A phenylalanine on one of the helices of the target, an Lrp/AsnC family leucine-responsive transcriptional regulator from Eubacteriales, was the landmark of this site. Both helices of a 70-residue minibinder gathered around its ring, while the first helix and the following loop also lay against the target's strands. All structures here came from modelling, and effects on binding were predicted from those interfaces rather than measured.

Target sequence: MDSIDYNILKLLKNDGRISHEKIAQVVKLSRPAVRSRIVAMEQAGIIEGYSTLVNYDAFGFNIRVFVYVKVMNMSYKNVIRAIYDAVPNQLMIEEYFRISGEWCILLHVMCHSQENITTFVDEILRIESVVATNTVFIFKS

Starting binder: NKFTKEEQEELDALIKEMNQVHAEYRLQGNPSFKFNPGKDDDEDDDELAREMQRVMKKMIKVHERSLARQ

Predicted structure:
């Protein structure tokens, strides 16, 4: 991977919808040369893919929290499945992480209301392997 | 607020489907899901990823219908 490829990546990281024509103008290559380099980086796995940032507030998800879950017995797959089964209406798990330290699982949660969180946490605490939870509200900055 | 009762029920069902498919996708060892509305369906793509793409597109259509009504 050379310096031109690195500059192409930088442009794509800043704007994933940037046209190959615009990239070509910036890096001073032909449009086909830019396309060839991008395709090569995709095939090599350097570019894993492209994604859209979604404004979930548009769907009523105005509240975001981290939910930490402490698990006994380390049966993470079964606990993760049970957590997803416990999701109430108007709540969505954007992502989960298996984390080190005292807490075993971290959930990034979006929902419509604080009642959604209370319902969800109550259900999580009913899962046999779950010892404790901790909910941290994410404030907009 | 901006959704009728019927629209919210439709969204609730789609959100539930998304949560369930997302669980299966991640538990198989896949990384975070990437929503790409401009990408065509491809038989080589992960089936669960394609299903999440379809669910997200349906949610967007419900939102579009709500905007058109207002």
């Amino acid at each position: 991977m050379d310096s031109i490829d690195y500059n192409i990546l930088k442009l794509l990281k800043n704007d994933g919808r940037i046209s190959h024509e615009k990239i070509a103008q910036v890096v001073k290559l032909s449009r086909p040369a830019v396309r060839s380099r991008i395709v090569a980086m995709e095939q090599a796995g350097i570019i894993e893919g492209y994604s859209t940032l979604v404004n979930y507030d548009a769907f009523g998800f105005n509240i975001r929290v981290f939910v930490y879950v402490k698990v006994m017995n380390m049966s993470y797959k079964n606990v993760i499945r049970a957590i997803y089964d416990a999701v109430p209406n108007q709540l969505m798990i954007e992502e989960y992480f298996r984390i080190s330290g005292e807490w075993c699982i971290l959930l990034h949660v979006m929902c419509h209301s604080q009642e959604n969180i209370t319902t969800f946490v109550d259900e999580i605490l009913r899962i046999e392997s779950v010892v404790a939870t901790n909910t941290v509200f994410i404030f907009k900055s | 607020n901006k959704f009728t009762k019927e629209e919210q029920e439709e969204l609730d069902a789609l959100i539930k489907e998304m949560n369930q498919v997302h669980a299966e996708y991640r538990l198989q060892g896949n990384p975070s899901f990437k929503f790409n509305p401009g990408k065509d369906d491809d038989e080589d793509d992960d089936e669960l990823a394609r299903e999440m793409q379809r669910v997200m597109k349906k949610m967007i259509k419900v939102h579009e219908r709500s905007l058109a009504r207002q």

Each variant was built on and compared with the best design so far, called the reference. All replacements were in the binder.

The first variant changed Gly38 to Asp in the loop and Glu51 to Lys in the second helix, where neither residue had steadily touched the target. It was predicted to bind about equally well, and the reference stayed. Asp38 formed a salt bridge with target Arg17, but binder Phe35 lost contact with target Val54. Exposed charge pairs often gain little over contact with water.

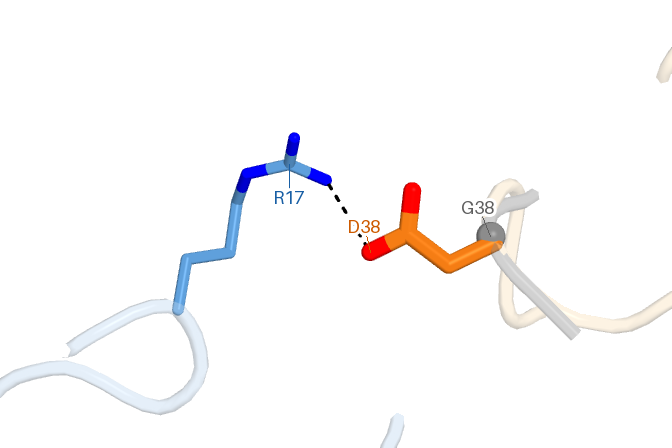
Gly38 to Asp beside target Arg17, with the old residue in gray, the new in orange and the target in blue. The close-ups each come from a single predicted structure, whose polar contacts are dashed; the text follows the consensus of the predictions, so the two can differ.

Next came His22 to Asn and Lys58 to Glu. His22, in the first helix, had rested against target Tyr84 and hydrogen-bonded to it and to the Ile93 backbone; Lys58 had no steady partner. The calculation disfavored the pair. Asn22 only grazed those residues, and binder Arg26 lost its hydrogen bond to target Tyr96, suggesting that asparagine was too short to substitute.

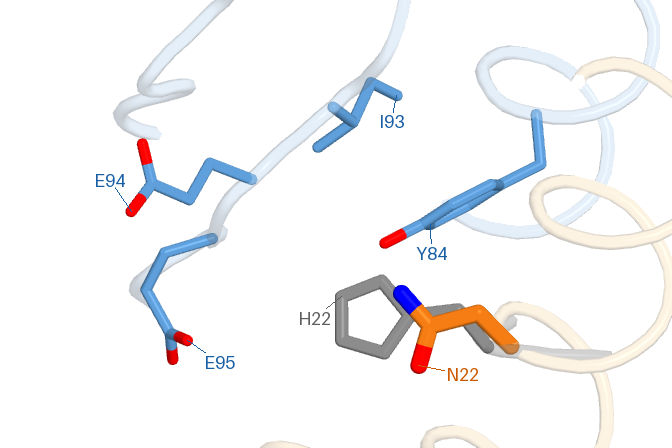
His22 to Asn near target Tyr84 and Ile93.

His22 to Leu was then combined with Asp12 to Tyr and Ile60 to Trp, at helical positions that had brushed target Gln90 and Phe59, respectively. This variant was predicted to bind far worse and could not be placed reliably. Leucine cannot make histidine's hydrogen bonds, although either new ring might also have interfered.

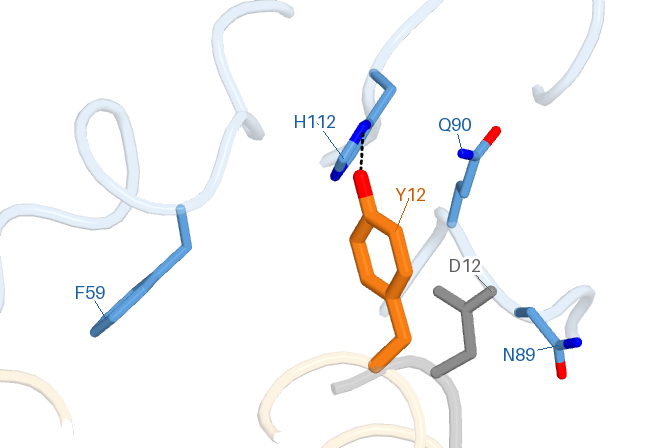
Asp12 to Tyr near target Asn89, Gln90 and His112.

Another variant paired Arg26 to Gly with Phe35 to Ser. From the first helix, Arg26 had formed a salt bridge with target Glu95 and a hydrogen bond to the Tyr96 backbone. In the loop, Phe35 had touched target Val54 and bonded through its backbone to Ser51 and Thr52. The result was computed to be strongly unfavorable. No dependable bound structure emerged, plausibly because large contacting side chains were gone and glycine tends to destabilize helices.

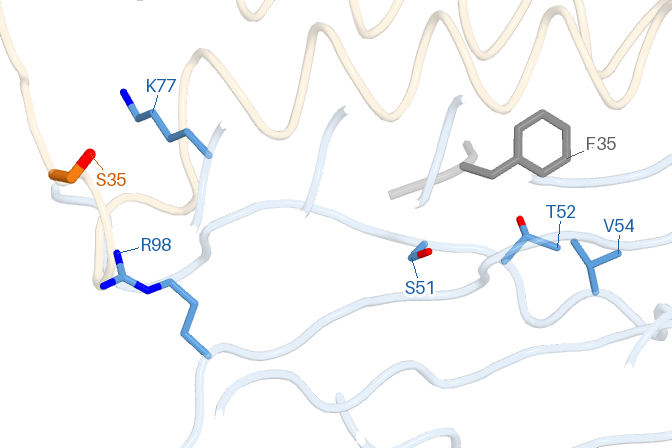
Phe35 to Ser, overlaid on the reference pose, near target Ser51, Thr52 and Val54.

His22 to Tyr with Phe35 to Ile altered the residues facing target Tyr84 and Val54. The calculation heavily disfavored them and left the binder's position uncertain. Tyrosine may have been too long for histidine's bonding geometry, and branched isoleucine may have distorted the loop.

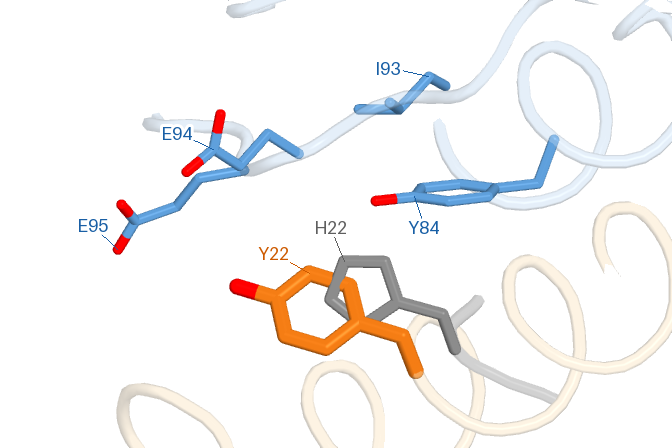
His22 to Tyr beside target Tyr84 and Ile93.

In the first helix, Gln8 to Leu accompanied Arg26 to Leu. Gln8 had only skimmed target Gln90 and His112, whereas Arg26 had paired with Glu95. Binding was predicted to be much worse. With no trustworthy complex to inspect, loss of the charge pair was a likely but unproven cause.

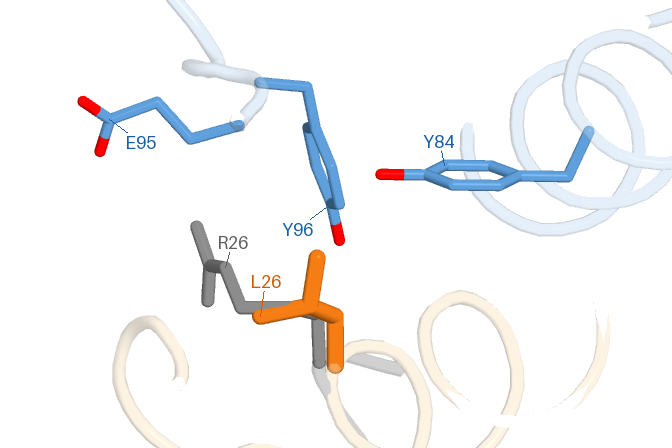
Arg26 to Leu facing target Glu95 and Tyr96.

Leu27 to Met, Ser32 to Tyr and Phe35 to Ile followed. Leu27 had nestled against the target helix at Lys77, Ile80 and Arg81; in the loop, Ser32 had hydrogen-bonded to target Glu95 and Phe35 had met Val54. The set was computed to be highly unfavorable. It gave no reliable arrangement, so contacts could not identify the cause.

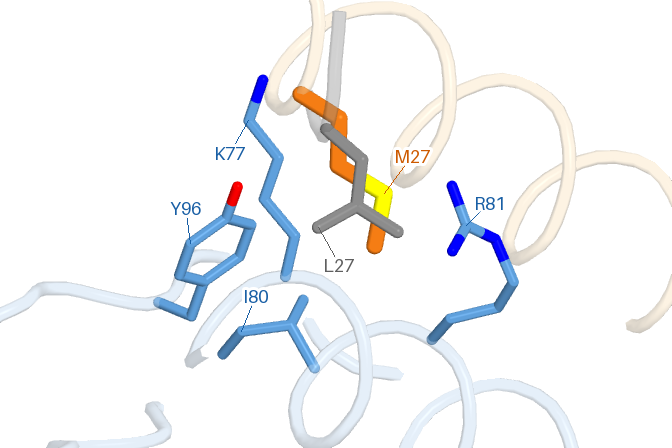
Leu27 to Met among target Lys77, Ile80 and Arg81.

The same loop partners of target Glu95 and Val54 were changed by Ser32 to Ala and Phe35 to Trp. This variant was strongly disfavored by the calculation. Ala32 lost the hydrogen bond, while Trp35 stayed on target Thr52 without the Ser51 and Val54 contacts. The missing hydroxyl, the larger ring or both probably loosened the loop.

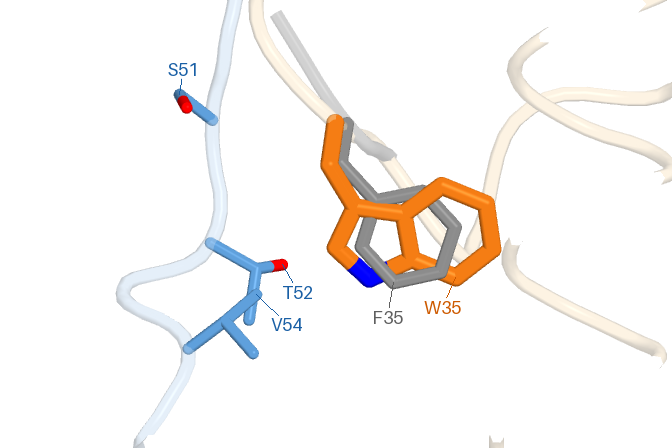
Phe35 to Trp beside target Ser51, Thr52 and Val54.

Phe3 to Met, near the binder's amino terminus, came with Ala23 to Tyr and Arg26 to Leu. The original residues had contacted target Phe59, Tyr84 and Glu95, respectively. The variant was predicted to bind far worse, with no well-defined pose. Crowding at position 23 could have compounded the loss of arginine.

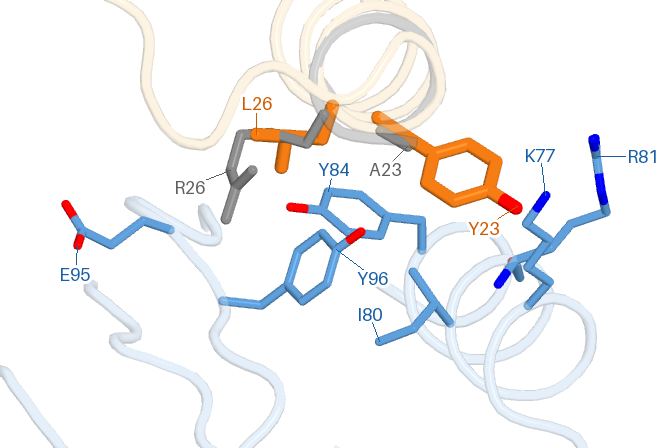
Ala23 to Tyr and Arg26 to Leu near target Tyr84, Glu95 and Tyr96.

Ile15 to Val, Gly38 to Asp and His63 to Tyr were tried together. Ile15, in the first helix, had touched target Phe61; His63, in the second, had touched Ala58 and Phe59; Gly38 had no steady partner. The calculation favored this variant, which became the reference. Val15 reached target Met92 as well as Phe61, Tyr63 kept histidine's partners, and Asp38 paired with target Arg17. Since that bridge had brought no net gain earlier, better packing at position 15 or 63 seemed the likelier explanation.

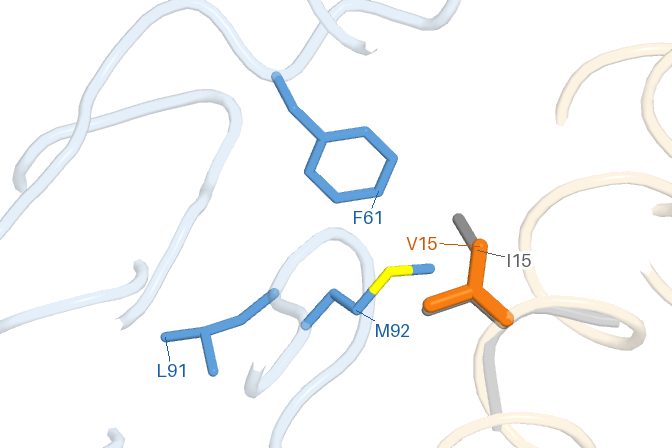
Ile15 to Val near target Phe61, Leu91 and Met92.

Leu11 to Ile, Leu27 to Met and Pro37 to Phe then changed residues lying against target Phe59, the Lys77 helix and Thr52, respectively. The combination was computed to be unfavorable. Ile11 kept its contact and Phe37 added a backbone hydrogen bond to Thr52, but Met27 lost Lys77 and binder Phe35 lost its bond to target Ser51. Those losses may have outweighed the gains.

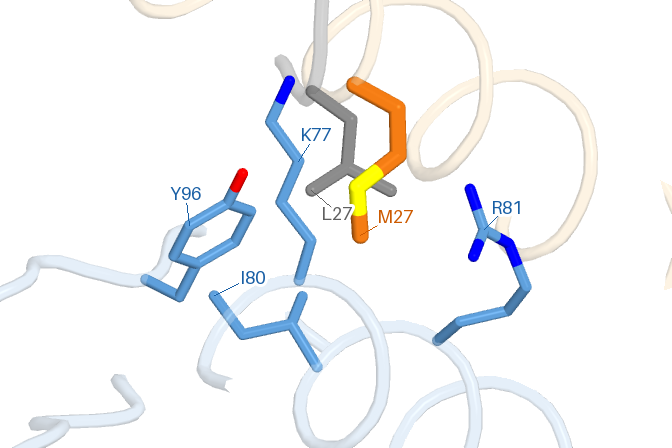
Leu27 to Met beside target Lys77, Ile80 and Arg81.

A further variant carried Phe3 to Val, Gln8 to Thr and Asp12 to His. Phe3 had leaned on target Phe59, while the others had lightly touched the region around Gln90. Much worse binding was predicted. His12 gained a hydrogen bond to Gln90, but Val3 and Thr8 made no lasting contact, suggesting that valine lacked the ring's reach.

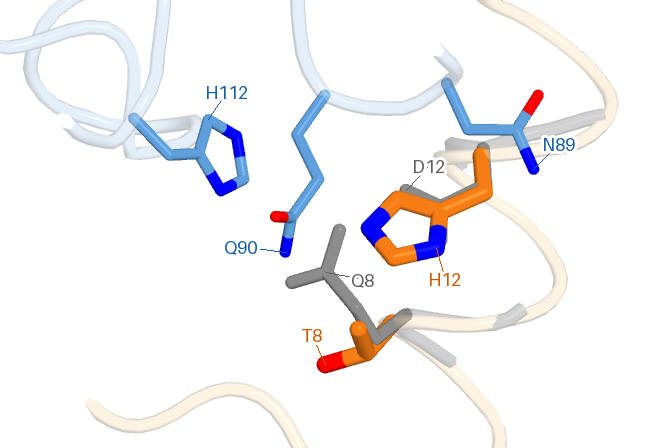
Asp12 to His and Gln8 to Thr near target Asn89, Gln90 and His112.

Phe3 to Glu and Tyr63 to Trp changed neighbors of target Phe59, alongside Glu24 to Asp at a salt bridge with target Arg81. The calculation strongly disfavored them. Asp24 preserved the bridge, but Glu3 and binder Leu11 no longer packed against Phe59, and Trp63 lost target Ala58. A charge probably suited this nonpolar patch poorly.

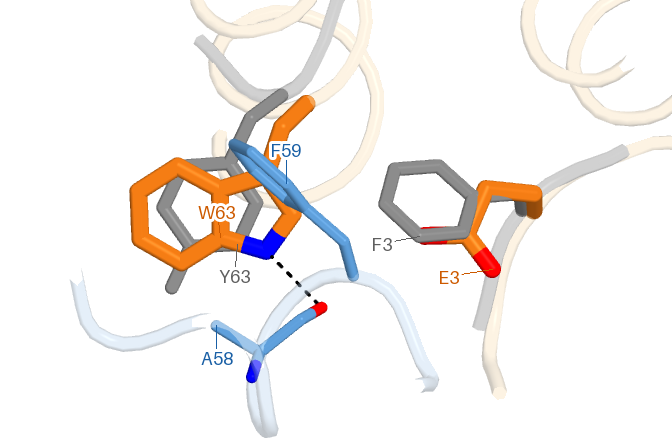
Tyr63 to Trp and Phe3 to Glu around target Ala58 and Phe59.

Glu24 to Gln and Met59 to Glu involved the partner of target Arg81 and a second-helix residue resting on target Phe59. The pair was computed to be very unfavorable, yielding no credible placement. Burying a carboxylate beside the ring may have been costly, though the charge at position 24 also disappeared.

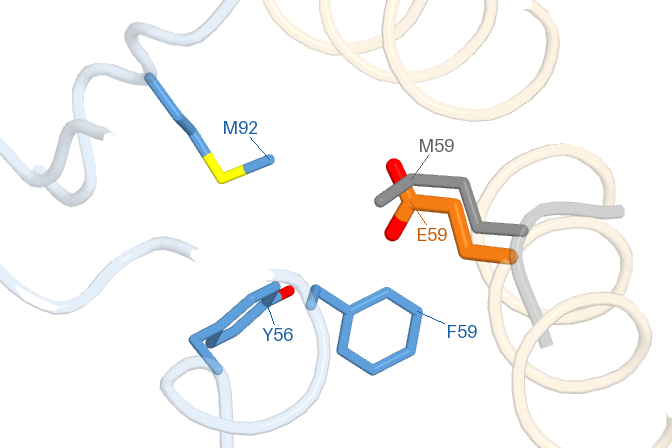
Binder Met59 to Glu near target Tyr56, Phe59 and Met92.

Phe3 to Tyr and Pro37 to Ala changed loop residues that had touched target Phe59 and Thr52, respectively. Predicted to bind better, this variant became the reference. Tyr3 traded its packing for a hydrogen bond to the target's Ala58 backbone. Ala37 bonded through its backbone to Thr52, and binder Phe35 regained target Val54, although Glu24 lost its bridge to target Arg81. The gain may have come from tyrosine's hydroxyl or from alanine's backbone NH, which proline lacks. Phe37 had also bonded to Thr52, so that bond alone did not guarantee improvement.

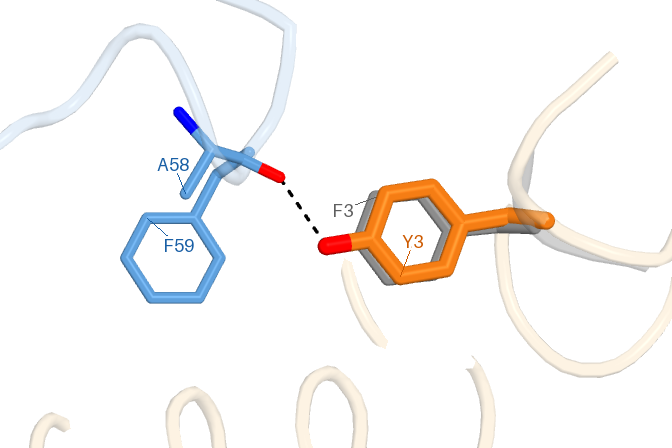
Phe3 to Tyr beside target Ala58 and Phe59.

Leu27 to Lys was paired with Lys34 to Arg. Leu27 had sat against target Lys77, Ile80 and Arg81, and Lys34 against Ser51. The calculation disfavored the variant. Arg34 added a salt bridge with target Glu48, but Lys27 lost steady contact, perhaps repelled by the positive charges flanking Ile80.

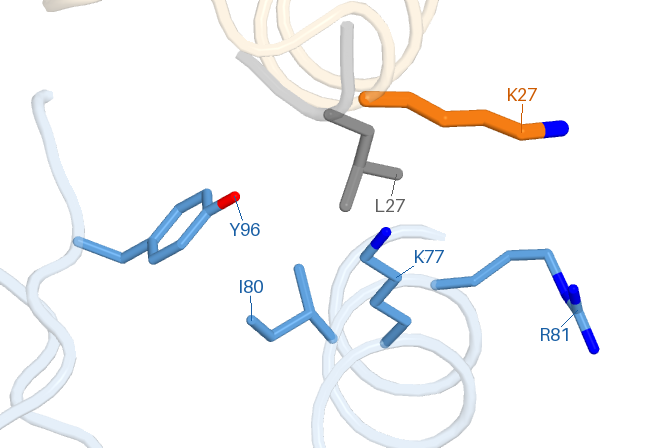
Leu27 to Lys facing target Lys77, Ile80 and Arg81.

The best design overall therefore carried Phe3 to Tyr, Ile15 to Val, Pro37 to Ala, Gly38 to Asp and His63 to Tyr. It was predicted to bind better than the start, with a confidently modelled interface.

Final binder: NKYTKEEQEELDALVKEMNQVHAEYRLQGNPSFKFNADKDDDEDDDELAREMQRVMKKMIKVYERSLARQ

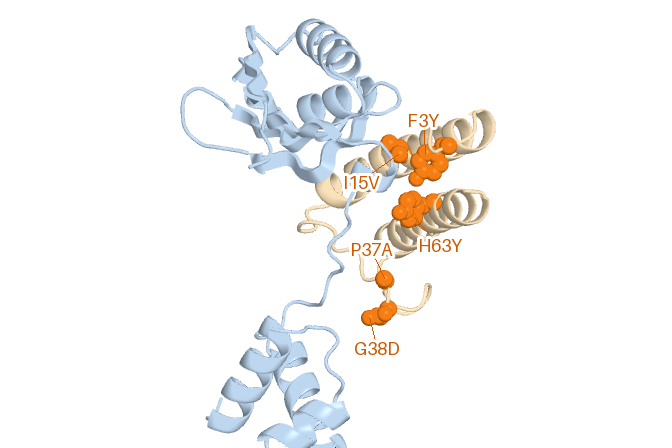
The final complex, with the target pale blue, the binder pale orange and the replaced side chains as orange spheres.

Because replacements always came in groups, lessons about single positions remained inferences. Around target Phe59, Phe61 and Met92, the predictions favored nonpolar packing from binder Val15, Met18, Met56, Met59 and Tyr63, with an aromatic residue at position 3, preferably tyrosine. Along the target strand from Leu91 to Tyr96, they favored keeping polar partners: Asn19 and His22 for its backbone, and Arg26 and Ser32 for Glu95. They also favored leucine at 27 against the target helix, and Phe35 with a small Ala37 along target Thr52.

The choices to avoid, by the same predictions, were charges at binder positions 3, 27 and 59 and replacements of His22, Arg26 or Phe35. New salt bridges or hydrogen bonds at the rim did not compensate when central contacts were lost.